Redesigning a minibinder against an OmpA family protein, round by round

The target is an OmpA family protein from Fulvivirgaceae.
Target sequence: MTRSLLSTLLFITFLSAPAFSQETDSLIRKSIFFGGGSYYIDEYQSLELQDFILNVEKLENYEIVLFSHTDNIGGKEYNEWLSFMRSTAVQDKLIEIGIAEELMEIKNFGMNNPLYRNSSYKGRHMNRRVDVILVPIVF
Starting binder, 90 residues: MKKTTKELKREMTERFLKIVEPLIKEALANWKAAGGPKNPEATEKLEDMIESLQQAIVELEADGDNSELVQRLKAAVAELERQFNEQLAQ

In silico complex, binder last:
């Protein structure tokens, strides 16, 4: 009896078991990182993204979610624009290799209330990314 | 008709540039009101704003956006940087 809404929901608590945490960490995903103020995807990461997506078996069985994160410098309007530009840059790369736009959804996390001290060097670096997450389509 | 990603990018960029332009024009006065060079936190925030906007303009130009709005923003950021550096040198 391994179908477990409990194990999925329990990753939210501090009491989650390591196996439960590893299950949520096993979602197929790839992070793309950016320089400050930048939405340029360097050639190395472009090739890694292409390799990542082309090695997914039966990609049509997934919804592709693009999660933008931001370092929150320059205020709300700047962060909204930059996170959108970053996500569309990733989306454009995936379209170039033949992925249908309809399979992709752009989402912004932390945009209105970033989790971290964006004034810190490490916090700004970790927040400058888009996560490409493959979510199985459920019928 | 649904807008293409290219059209959405243009609209989002235009909206951002129009919103940020007056903020750039008021940035120096706001920094001075916060204490100017005597306020390290406000100084760092203004430095970060200038650097971020300069990088965004570089990226927009690399994408081929040579619009009058982008050029106007570029000039405004350059003037802000010049005035900011003058105040720091005093």
């Amino acid at each position: 009896m391994t179908r477990s809404l409990l194990s999925t929901l329990l990753f939210i608590t501090f009491l989650s078991a390591p196996a439960f945490s590893q299950e949520t960490d096993s979602l197929i995903r790839k992070s793309i990182f950016f320089g400050g103020g930048s939405y340029y995807i360097d050639e190395y990461q472009s090739l890694e993204l292409q390799d990542f997506i082309l090695n997914v078996e039966k990609l049509e069985n997934y919804e592709i979610v693009l999660f933008s994160h931001t370092d929150n410098i320059g205020g709300k309007e700047y962060n909204e624009w930059l996170s959108f530009m970053r996500s569309t840059a990733v989306q454009d790369k995936l379209i170039e290799i033949g992925i249908a736009e309809e399979l992709m959804e752009i989402k912004n996390f932390g945009m209105n209330n970033p989790l971290y001290r964006n004034s810190s060097y490490k916090g700004r670096h970790m927040n400058r990314r888009v996560d490409v997450i493959l979510v199985p389509i459920v019928f | 008709m649904k807008k293409t990603t290219k059209e959405l990018k243009r609209e989002m960029t235009e909206r951002f540039l129009k919103i940020v332009e007056p903020l750039i024009k008021e940035a120096l006065a706001n920094w001075k009101a916060a204490g100017g060079p005597k306020n390290p936190e406000a100084t760092e925030k203004l430095e970060d704003m200038i650097e971020s906007l300069q990088q965004a303009i570089v990226e927009l130009e690399a994408d081929g956006d040579n619009s009058e709005l982008v050029q106007r923003l570029k000039a405004a950021v350059a003037e802000l940087e010049r005035q900011f550096n003058e105040q720091l040198a005093q």
Every structure and outcome below is computed, not measured: the effect of each mutation is inferred from how convincingly a structure prediction model forms the interface.

1. Round 1 makes two mutations, T to I at position 5 and S to D at position 52. Predicted binding is stronger, and both enter the working design. T5, on the binder's helix 1, packs against the target's T88 and hydrogen-bonds to its Q91 and E101. I5 keeps only the T88 contact. On helix 2, position 52 moves from the target's Y78 to its G36 and G37. The greasier I5 may suit T88 well enough to offset the lost hydrogen bonds, but the two mutations can't be separated.

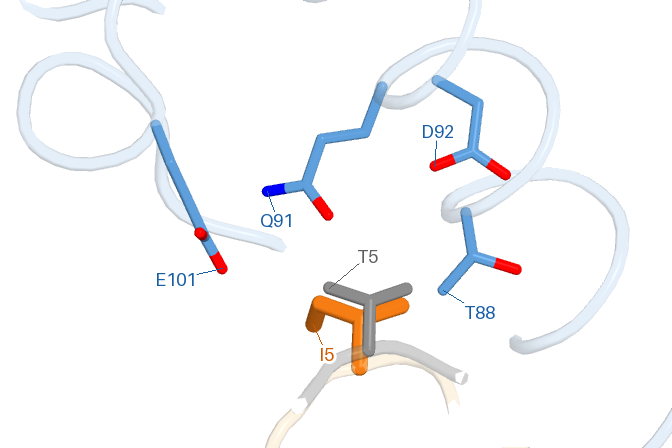
T to I at position 5, near the target's T88, Q91, D92 and E101 (old side chain gray, new one orange, target residues blue). In every panel, a dashed line is a polar contact in that particular model; the text counts only contacts that most of the models share.

2. Round 2 changes helix 2 in four places: D to N at 48, L to Y at 53, A to F at 56 and E to G at 59. Predicted binding is far weaker, so the working design stands. Before, L53 packs on the target's Y78 and A56 on its W81, while E59 hydrogen-bonds to S38 and to the backbone of Y39 and Y40. Afterward the model finds no placement it trusts, so there are no new contacts to read. F is much bulkier than A at a position already against the target, which may contribute.

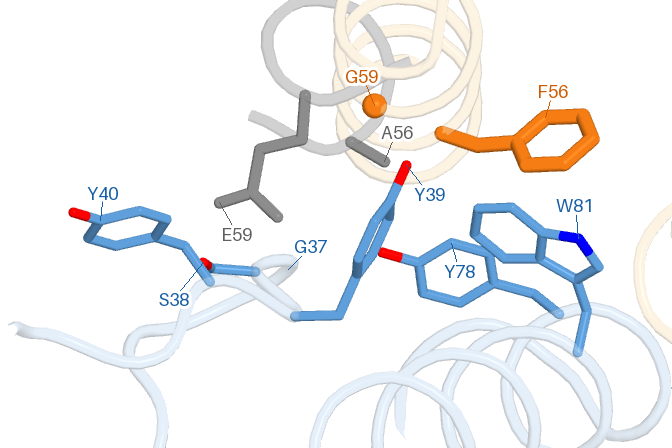
E to G at position 59 and A to F at position 56, with the target's G37, S38, Y39, Y40, Y78 and W81.

3. Round 3 is a single mutation, I to V at position 19 on helix 1. Predicted binding is stronger, and V19 joins the working design. Both side chains pack on the target's E77, and V is simply a little smaller. Nearby, M12 picks up the target's E80 while L53 loses Y78. These contacts don't really explain the gain, though it does belong to this mutation alone.

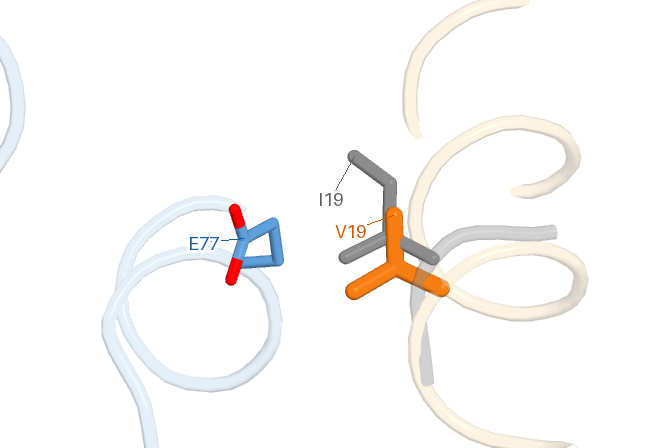
I to V at position 19, beside the target's E77.

4. Round 4 combines F to M at 16, Q to H at 55, L to A at 60 and D to E at 63. Predicted binding is far weaker, and none is kept. In the working design F16 and L60 both pack on the target's W81, Q55 lies against G37 and S38, and D63 hydrogen-bonds to Y39. The new complex has no reliable pose. Shrinking L60 to A probably leaves less greasy surface for W81, but any of the four could be responsible.

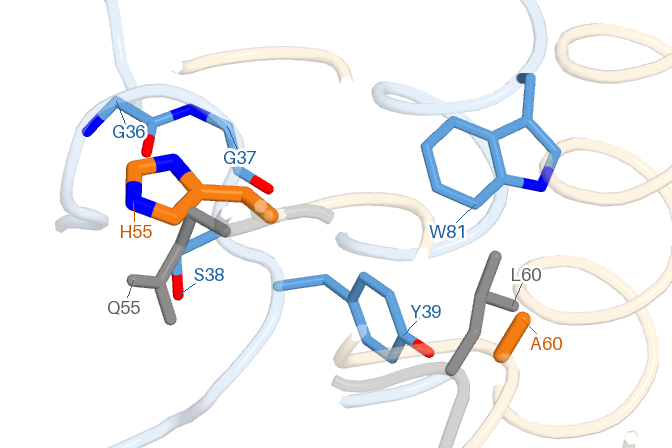
Q to H at position 55 and L to A at position 60, laid onto the earlier design's pose, with the target's G36, G37, S38, Y39 and W81.

5. Round 5 tries I to V at 5, D to M at 52, E to R at 59 and L to G at 60. Again predicted binding is far weaker, and the working design is unchanged. The residues replaced touch T88 (I5), G36 and G37 (D52), the S38 to Y40 stretch (E59) and W81 (L60), all on the target. The model no longer docks the binder with any certainty. G at 60 has no side chain to offer W81, a plausible part of the loss.

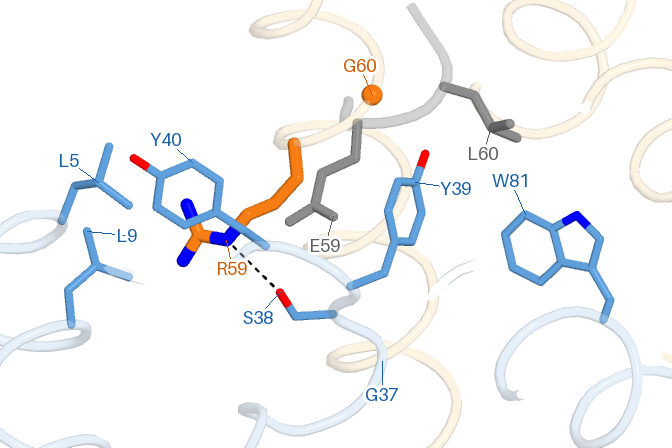
E to R at position 59 and L to G at position 60, with target residues including G37, S38, Y39, Y40 and W81.

6. Round 6 brings M to R at 12, E to L at 59 and L to M at 60. Predicted binding is far weaker, and the working design stays put. M12, on helix 1, packs on the target's E80, W81 and F84; E59 and L60 hold the same contacts as before. With the mutations in, the interface can't be placed confidently. A charged R beside aromatic W81 and F84 is one likely problem, though the three changes arrive together.

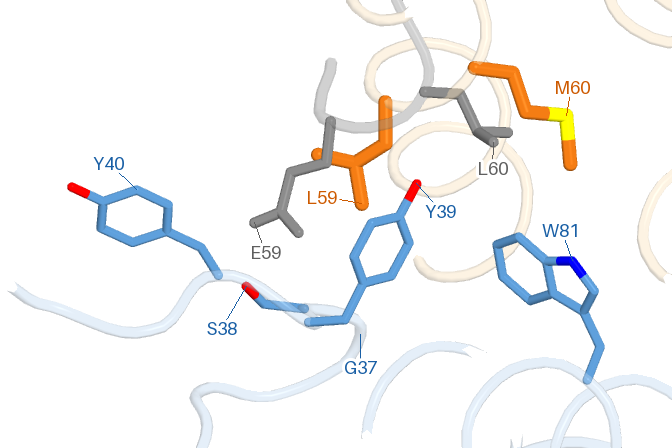
E to L at position 59 and L to M at position 60, with the target's G37, S38, Y39, Y40 and W81.

7. Round 7 makes three helix 1 mutations: R to K at 15, F to L at 16 and V to E at 19. Predicted binding is weaker, and none is carried forward. L16 still packs on the target's Y78 and W81, and position 15 has little contact to lose. E19 still packs on the target's E77 but now sets one negative charge near another. That repulsion is the likeliest cost visible here.

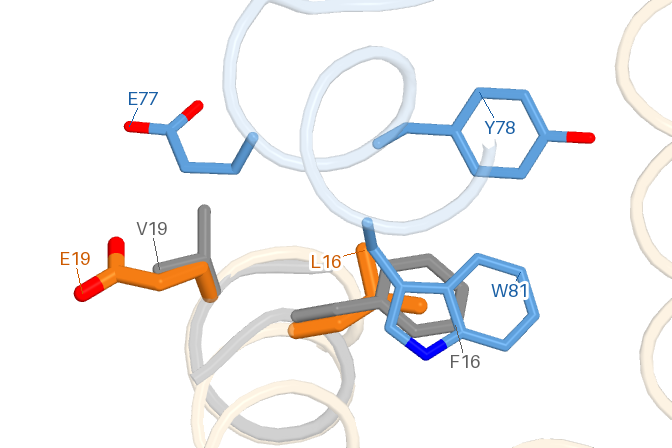
F to L at position 16 and V to E at position 19, with the target's E77, Y78 and W81.

8. Round 8 combines K to Q at 9, L to E at 23 and A to V at 56. Predicted binding is far stronger, and all three enter the working design. Q9 gives up a salt bridge with the target's D92 but gains a hydrogen bond to T88. L23 has no steady contact, whereas E23 hydrogen-bonds to the backbone of K76, E77 and Y78. V56 keeps W81 and adds G37 and Y78. E23's new polar contacts may matter most, but nothing isolates them.

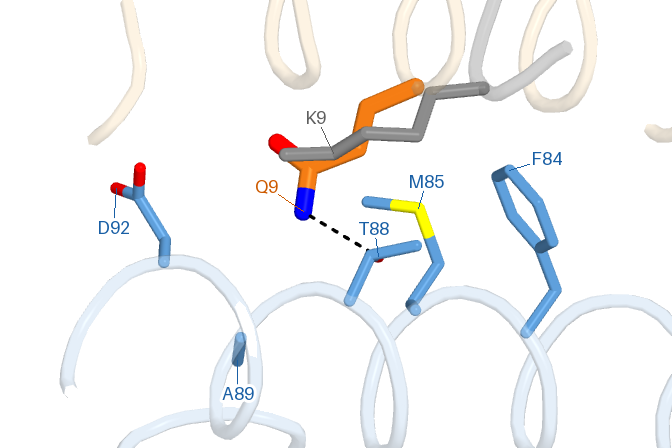
K to Q at position 9, with the target's F84, M85, T88, A89 and D92.

9. Round 9 puts T to W at 13 and F to K at 16, both on helix 1. Predicted binding is far weaker, so the working design is kept. T13 hydrogen-bonds to the target's W81, and F16 packs on E77, Y78 and W81. The mutated complex gives no dependable pose. W is far larger than T and may not fit so close to W81.

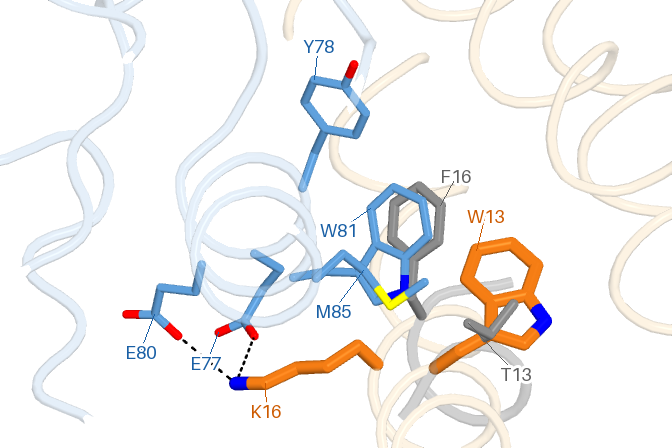
F to K at position 16 and T to W at position 13, with the target's E77, Y78, E80, W81 and M85.

10. Round 10 swaps I to R at 5, E to K at 23, D to Q at 48 and L to E at 53. Predicted binding is far weaker, and the working design remains. R5 actually gains salt bridges with the target's D92 and E101. Elsewhere, K23 loses the hydrogen bonds E23 makes, Q48 loses a salt bridge with R124, and E53 hardly meets Y78. The new charge pairs at position 5 apparently don't cover those losses.

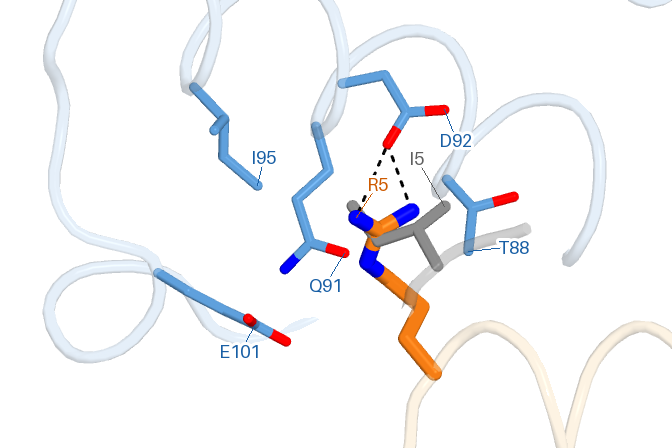
I to R at position 5, with the target's T88, Q91, D92, I95 and E101.

11. Round 11 pairs L to V at 8 with F to K at 16. Predicted binding is weaker, and neither is kept. V8 packs on the target's F84, which L8 only grazes. K16 forms salt bridges with E77 and E80 and still packs on W81, but loses Y78. Trading an aromatic ring for a charge beside Y78 and W81 probably costs more than the salt bridges return.

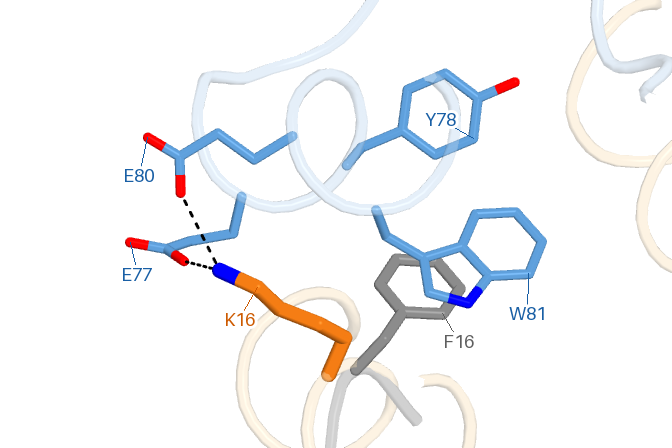
F to K at position 16, with the target's E77, Y78, E80 and W81.

12. Round 12 makes Q to E at 9 and V to P at 19. Predicted binding is far weaker, and the working design holds. Q9 packs on the target's M85 and T88 and hydrogen-bonds to T88; V19 packs on E77. No trustworthy pose comes back. P tends to disrupt helices, and position 19 lies within helix 1, so it is a reasonable suspect.

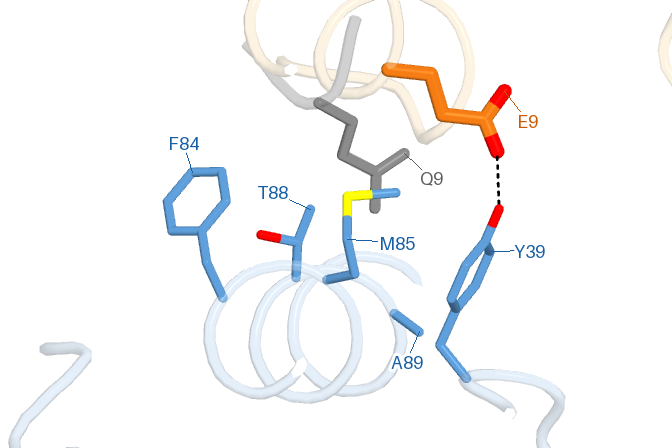
Q to E at position 9, with the target's Y39, F84, M85, T88 and A89.

13. Round 13 joins K to A at 2, I to E at 5 and F to L at 16. Predicted binding is far weaker, and all three are dropped. A2 can't keep K2's salt bridge with the target's E101. E5 still packs on T88 but sits near D92, while E23 loses some of its backbone hydrogen bonds. Like charges at E5 and D92 plausibly hurt.

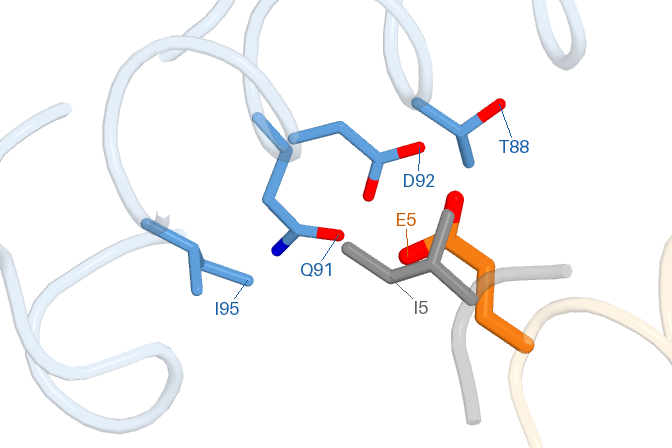
I to E at position 5, with the target's T88, Q91, D92 and I95.

14. Round 14 changes F to L at 16, D to N at 52, Q to G at 55 and E to Y at 59. Predicted binding is essentially unchanged, and the working design is retained. L16 keeps the target's E77, Y78 and W81, and N52 keeps G36 and G37. G55 loses G37 and S38, and Y59 keeps only Y39. N52 also removes a negative charge near D71, which might offset some losses; the bundle hides any individual effect.

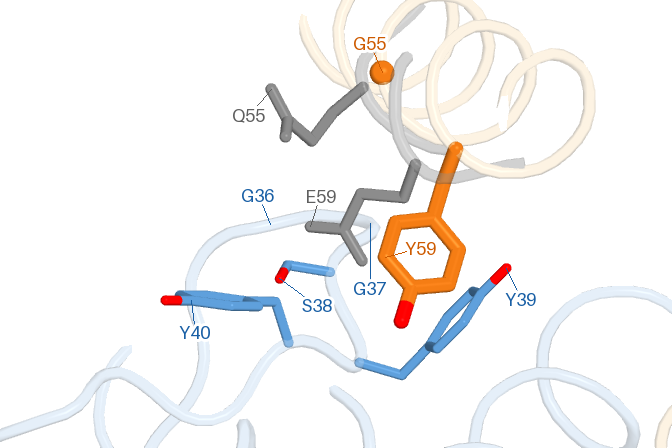
E to Y at position 59 and Q to G at position 55, with the target's G36, G37, S38, Y39 and Y40.

15. Round 15 is D to N at position 65 alone, in a loop. Predicted binding is level with before, so the working design doesn't change. Neither residue has a steady contact with the target, which fits the flat result. K2's salt bridge with E101 disappears from the model, without visible cost.

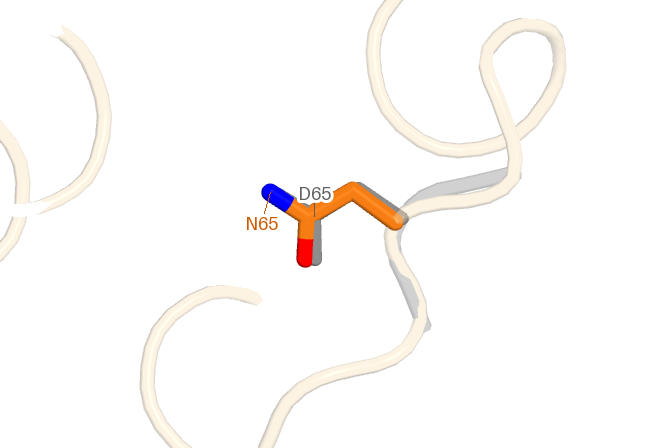
D to N at position 65, with no target residue close enough to be drawn.

16. Round 16 combines L to R at 8, D to M at 48, M to F at 49 and R to K at 72. Predicted binding is stronger, and all four are adopted. R8 forms a salt bridge with the target's E101. M48 gives up D48's salt bridge with R124 but packs on I73 and R124, and F49 extends from G74 to I73 and Y78. K72, on helix 3, touches nothing, as R72 did. Added opposite charge and greasy contact probably help, in unknown shares.

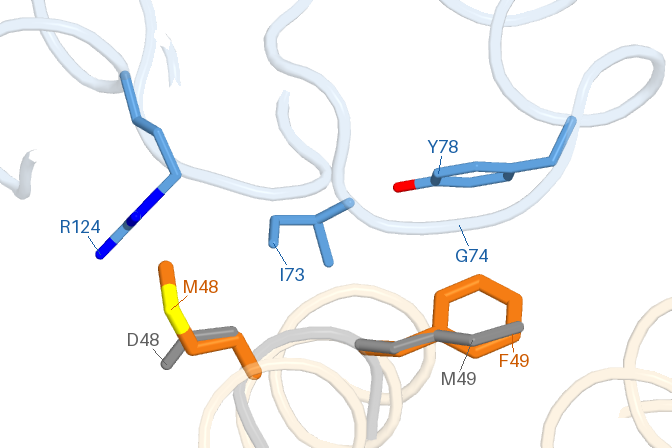
M to F at position 49 and D to M at position 48, with the target's I73, G74, Y78 and R124.

The working design after round 16 is the best overall, with predicted binding far stronger than the start.
Final binder: MKKTIKERQREMTERFLKVVEPEIKEALANWKAAGGPKNPEATEKLEMFIEDLQQVIVELEADGDNSELVQKLKAAVAELERQFNEQLAQ

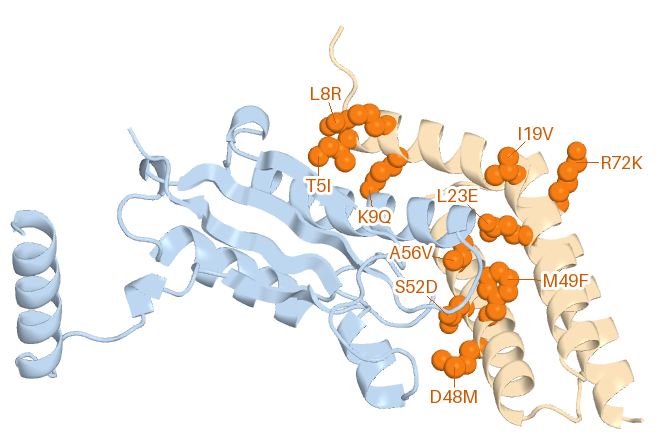
The whole final complex, target pale blue and binder pale orange, with side chains that differ from the start as orange spheres.

What does this target want? The predictions favor a greasy center around the target's Y78 and W81, served by F16, L53, V56 and L60. L16 appears in one unchanged round, so F there may not be essential; K16 appears only in weaker ones. A, G and M at position 60 all fall in far weaker rounds, always with other mutations. At position 5, I is favored against T88, while R and E each coincide with large losses.

Around that center, polar groups matter. E23 reaches the backbone of K76 to Y78, and positive K2 and R8 suit acidic E101 and E102. E59 hydrogen-bonds around S38 to Y40, yet Y59 sits in an unchanged round, so its importance is uncertain. Near I73, G74 and R124, M48 and F49 are favored as a pair.

The predictions advise against adding negative charge beside E77 or D92, P within helix 1, or much bulk at position 13, though each was tested only in company. Only V19 and N65 were tried alone: the first is a gain, the second makes no difference.